Nanobody mutations against bacterial ribosomal protein bS20

Target, the bacterial small ribosomal subunit protein bS20: MANHKSALKRAKQNTIKQMRNRSYKTRLRNMVKKVNQAVEAQSVDEAKTILVETQSIIDKCASKGVIHKNTASRKISRLAKKVEALAG

Starting nanobody, numbered sequentially along the chain: QVQLVETGGGLVQPGGSLRLSCTASGFTISKYLMTWYRQAPGKQRELVAVITKNGGITNYTDSVRGRFTISRDNTKNMVYLQMNSLKPEDTAVYYCNVVPFGSWGQGTQVTVSS

Nobody measured binding here; every structure and outcome comes from a computer prediction.

Round 1. Once I57M was made, the predicted interaction with the target was badly undermined. In CDR2, I57 had rested against target residues A62, K69, A72 and S73, while the mutant could not be placed with confidence. Methionine is also hydrophobic, so the likely problem was shape: a long, flexible chain replaced a compact, branched one.

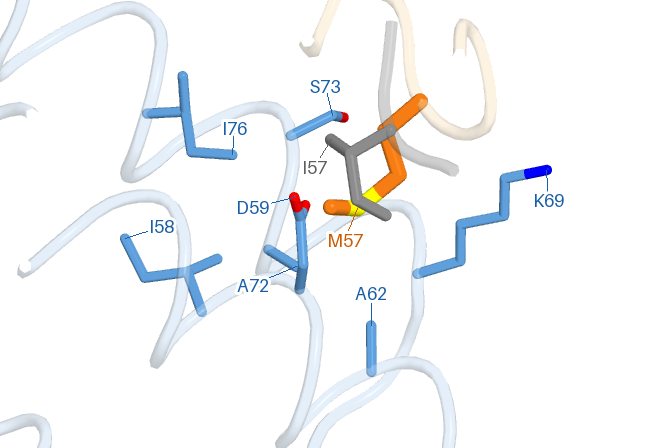
I57M near target A62, K69, A72 and S73, with the old side chain gray, the new one orange and target residues blue. The close-ups each come from a single predicted structure, whose polar contacts are dashed; a bond that most other predictions lack is treated as absent in the text.

Round 2. Honestly, the G56K/I57R mutant looked like a big step backward in the prediction. No reliable complex emerged. Binder G56 had only grazed target D59, so the loss of I57's packing was the easier explanation, perhaps worsened by positive charge near target K69. Neither mutation was isolated, though.

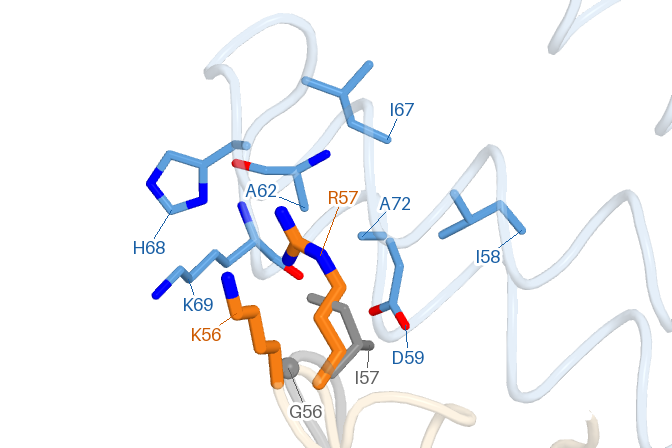
G56K and I57R overlaid on the earlier design's pose, near target D59, A62, K69 and A72.

Round 3. Once G56A and V99F were introduced, the nanobody became a much weaker predicted binder, with no dependable pose. V99 in CDR3 had nestled against target L51 and V83, where a phenyl ring may have been too bulky. Losing glycine's backbone freedom in CDR2 could also have hurt.

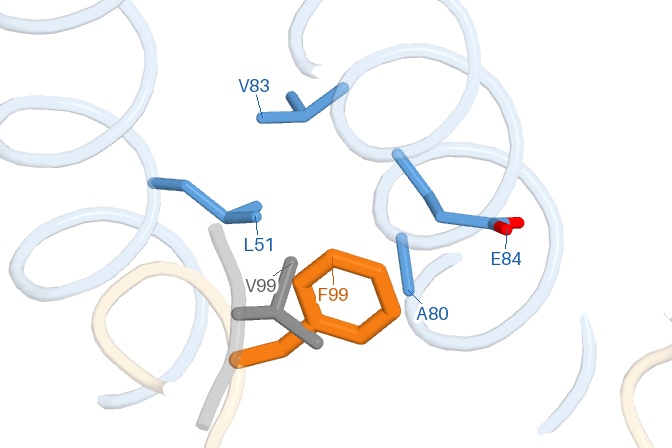
V99F beside target L51, A80, V83 and E84.

Round 4. Here T52Q with G56K sharply lowered predicted binding. T52 in CDR2 had hydrogen-bonded to target D59 while packing against both D59 and I76. Glutamine can donate a hydrogen bond too, but its longer reach may not have suited that spacing. The mutant's placement was too uncertain to check this, and G56K remained a suspect.

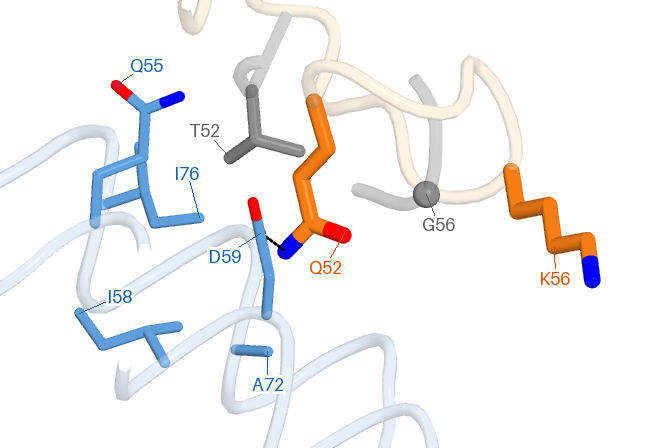
T52Q and G56K near target Q55, D59 and I76.

Round 5. Grafting N54L onto the best design so far, still the starting one, left its predicted grip essentially unchanged. N54 in CDR2 had only brushed target D59, and leucine found no consistent partner. There was apparently little to lose, and no hydrophobic surface in reach to gain.

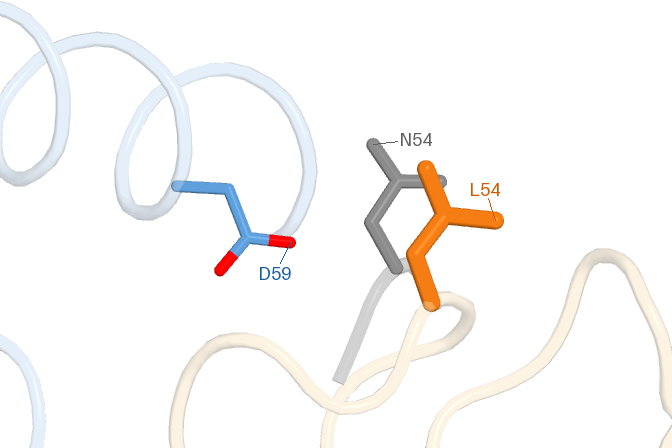
N54L beside target D59.

Round 6. Once N54K was made, the modelled interaction stayed about as it was. Lysine might have paired with the acidic target D59, but it skimmed that residue just as asparagine had. A nearby opposite charge did not guarantee a salt bridge, and the starting design stayed in place.

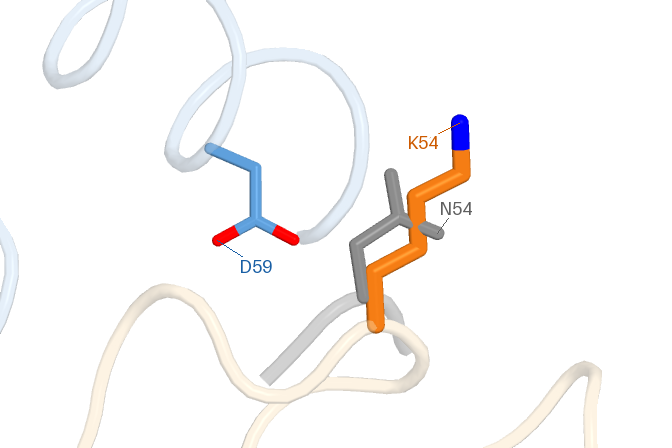
N54K beside target D59.

Round 7. The I57V/T58R mutant looked like an improvement in predicted binding, and it became the best design so far. Binder V57 gave up isoleucine's contacts with target A62 and K69, kept A72 and S73, and added packing on I76 and a backbone hydrogen bond to D59. Binder R58 kept threonine's backbone hydrogen bond to target S73, and L33 in CDR1 gained contact with target A80. The smaller branched residue may have let the loop settle closer, though the credit belonged to the pair.

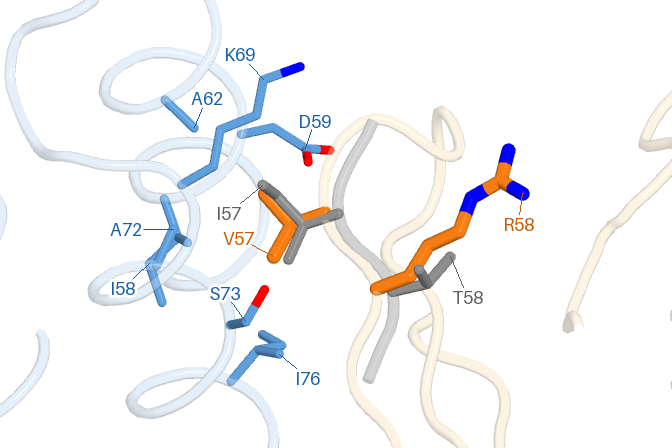
I57V and T58R near target D59, A62, K69, A72, S73 and I76.

Round 8. Once V50T was introduced, the design became a far weaker binder in the model, with no trustworthy pose. V50 in CDR2 had packed against target I76 and S77. Threonine has nearly valine's shape but trades a methyl for a hydroxyl, which suggested that this spot needed to stay nonpolar.

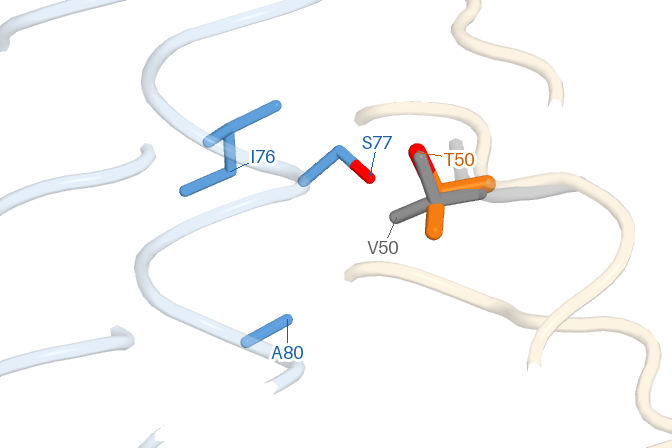
V50T beside target I76, S77 and A80.

Round 9. Here V50N with V99H lowered predicted binding drastically, leaving no convincing complex. Binder V50 had covered target I76 and S77, and binder V99 at this stage touched target L51, A80 and V83. Both mutations put polar groups against largely hydrophobic surface. Given round 8, V50N alone might have been enough.

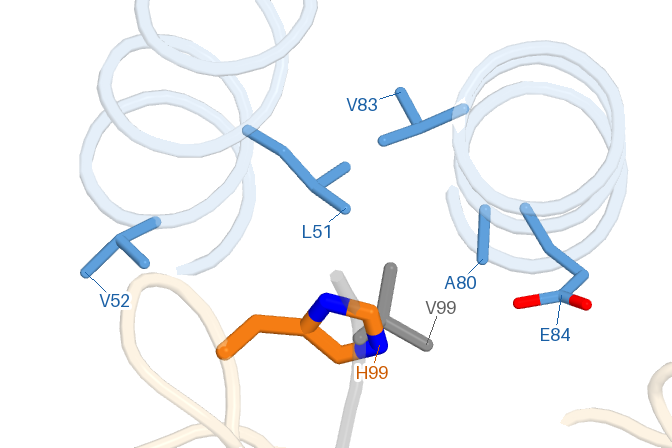
V99H beside target L51, V52, A80, V83 and E84.

Round 10. Grafting L33V and G56D onto the best design so far greatly loosened its predicted grip, and the pose became uncertain. Binder L33 had reached target L51, Q55, I76 and A80, a span that valine was probably too short to fill. G56D also put an acid near target D59, so either could have been responsible.

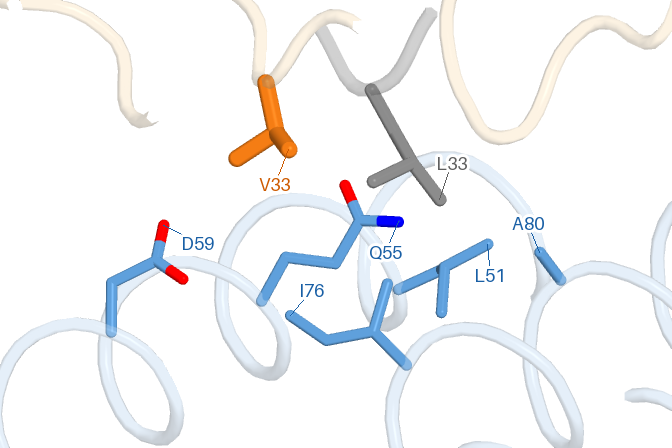
L33V beside target L51, Q55, I76 and A80.

Round 11. Once V57D and R58S were made, the computed interaction was severely undermined, with no settled pose. Binder V57 had packed on target A72, S73 and I76, an unlikely home for a carboxylate. Binder R58 bonded to target S73 through its backbone, which serine could in principle also do. That made V57D the likelier cause, without proving it.

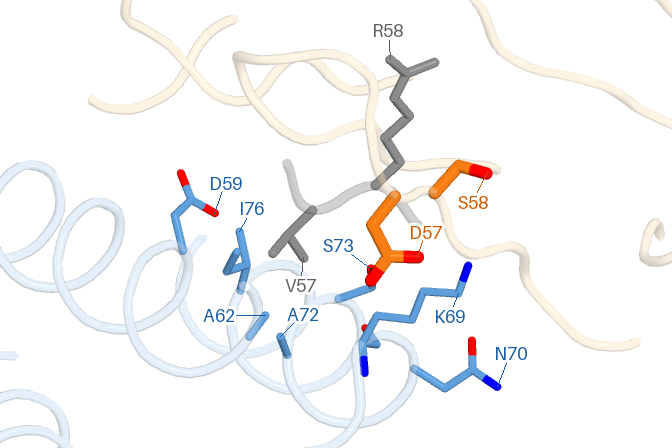
V57D and R58S near target D59, A72, S73 and I76.

Round 12. Honestly, the T52R/N54R mutant looked like a major step backward in the model, which could not dock it reliably. Two arginines near target D59 might sound attractive, but one replaced binder T52's close fit against target D59 and I76. Since binder position 54 had tolerated leucine and lysine, crowding at 52 seemed the better explanation.

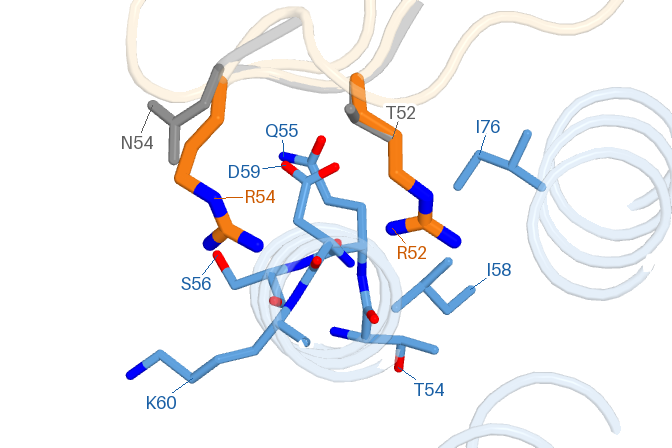
T52R and N54R overlaid on the earlier design's pose, near target Q55, D59 and I76.

Round 13. Once P100Q was introduced, the nanobody became a tighter predicted binder, and the mutation was carried forward. P100 in CDR3 had packed on target K48 and hydrogen-bonded to it through its own backbone. Glutamine instead bonded to the backbone of K48 and packed on target V52. Its reach and polar amide probably suited this edge of the site, and releasing the proline ring may also have helped the loop.

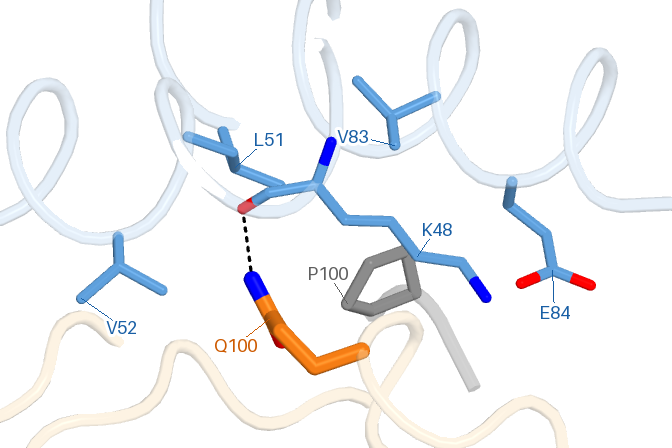
P100Q beside target K48, L51 and V52.

Round 14. Here K53A with N54S raised predicted binding, and both were kept. Binder A53 lost lysine's packing on target Q55 and S56 and its hydrogen bond to S56, but retained the backbone bond to Q55. Binder N54 had by then acquired a backbone hydrogen bond to target D59; serine kept it and added another through its hydroxyl. That short-range bond plausibly helped, although the two mutations were not tested separately.

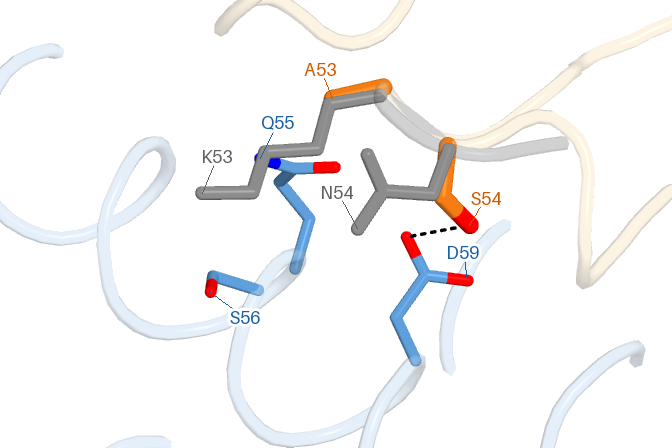
K53A and N54S beside target Q55, S56 and D59.

Round 15. Grafting A53I and V99K onto the best design so far loosened its modelled grip so much that no pose was reliable. Binder V99 had been lying against target V83 and E84. Lysine offered a partner for E84, but may have pushed charge into the adjacent hydrophobic patch. Branched isoleucine might also have disturbed binder A53's backbone bond to target Q55.

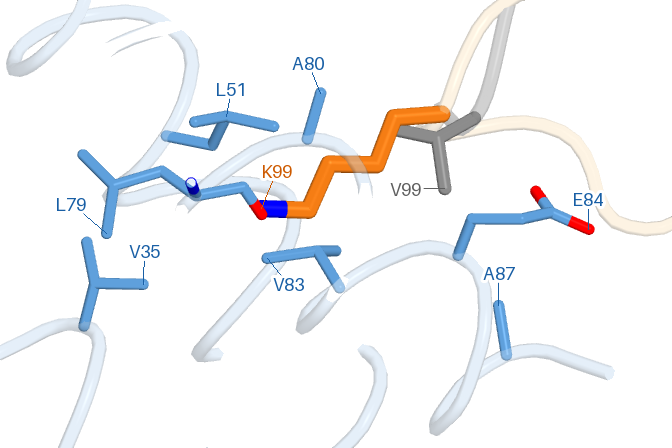
V99K overlaid on the earlier design's pose, near target L51, A80, V83 and E84.

Round 16. Once G102S was made, the predicted interaction was more or less preserved. G102 in CDR3 had hardly reached target K48, whereas serine hydrogen-bonded to it. A bond to a flexible, probably exposed lysine may be worth little in competition with water. The mutation was not kept.

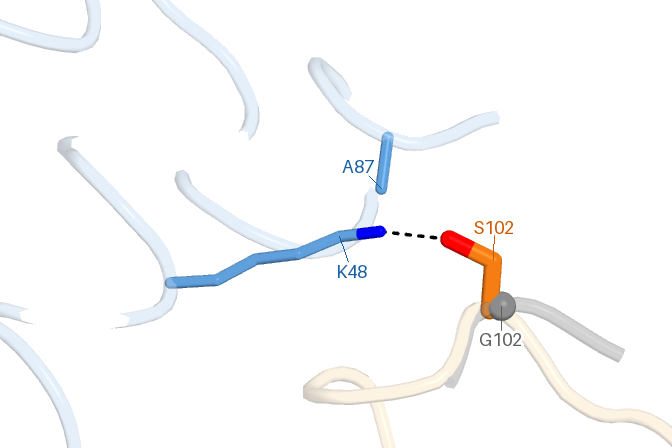
G102S near target K48 and A87.

Round 17. The T35E/G56E mutant looked like a step backward for predicted binding. Binder G56 had just grazed target D59 and K69, and glutamate there gained a salt bridge to K69 and packing on S63. But T35 in CDR1, previously in faint contact with target A80, became an acid close to target E84. That repulsion may have outweighed the salt bridge, or losing the glycine may have carried its own cost.

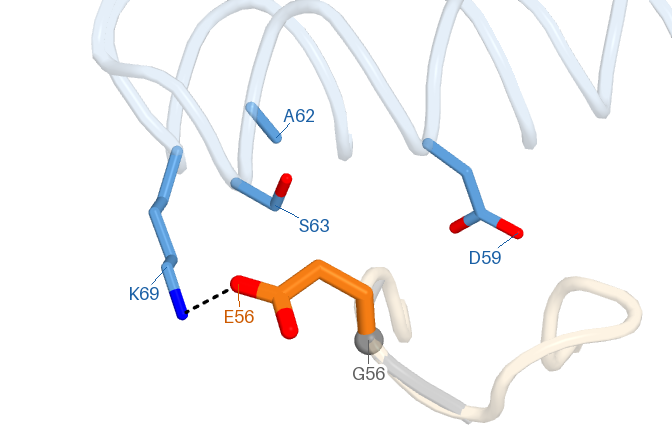
G56E near target D59, A62, S63 and K69.

Round 18. Once T52D and Q100Y were introduced, the design became a much weaker predicted binder, with no credible pose. Aspartate replaced binder T52's hydrogen bond donor with a negative charge facing target D59, a likely source of repulsion. Binder Q100, by then packing on target K48 and bonding to it through its own backbone, became a bulky ring whose separate effect was unknown.

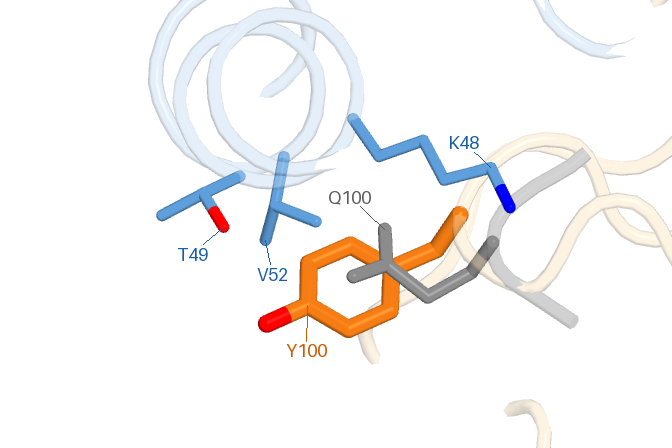
Q100Y overlaid on the earlier design's pose, near target K48, T49 and V52.

Round 19. Here V99I kept predicted binding roughly steady. Isoleucine preserved binder V99's contacts with target V83 and E84 and also reached A80. The pocket apparently accepted a slightly larger branched residue without rewarding it, so valine stayed.

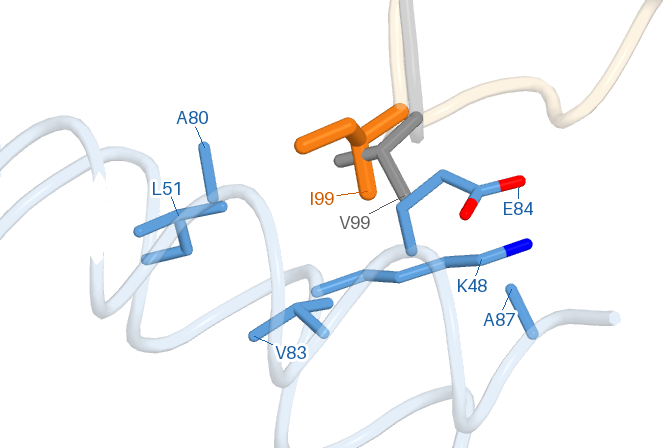
V99I beside target A80, V83 and E84.

The best design overall came from round 14 and carried K53A, N54S, I57V, T58R and P100Q. It had a confidently modelled interface and was predicted to bind far better than the start.

Final sequence: QVQLVETGGGLVQPGGSLRLSCTASGFTISKYLMTWYRQAPGKQRELVAVITASGGVRNYTDSVRGRFTISRDNTKNMVYLQMNSLKPEDTAVYYCNVVQFGSWGQGTQVTVSS

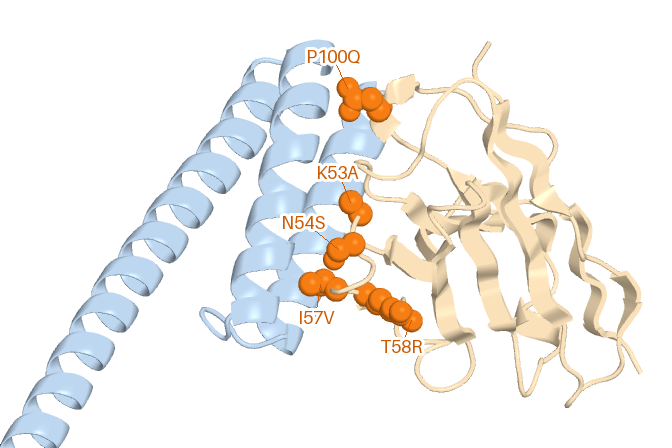
The whole final complex, with the target pale blue, the binder pale orange and side chains that differ from the start as orange spheres.

The predictions favored compact hydrophobic side chains against the target's helical face. Binder L33, V50 and V57 converged on target I76, while valine or isoleucine at binder position 99 suited target V83. Binder Y32 covered target V52, and framework residues Y37, L47 and W104 lay against target K81 and E84, though these were never varied.

Around that core, the models favored short, neutral hydrogen-bonding groups: binder T52 and S54 for target D59, N59 for target S73 and S77, and N97 for target E84. Glutamine at binder position 100 did well beside target K48. Backbone bonds ran from binder K31 and A53 to target Q55, and from binder R58 to target S73.

The clearest things to avoid were polarity at binder position 50 and a long, flexible chain at 57. Paired mutations also argued, less firmly, against shortening L33, replacing T52 or G56, putting rings or charges at 99, and bringing acids close to target D59 or E84.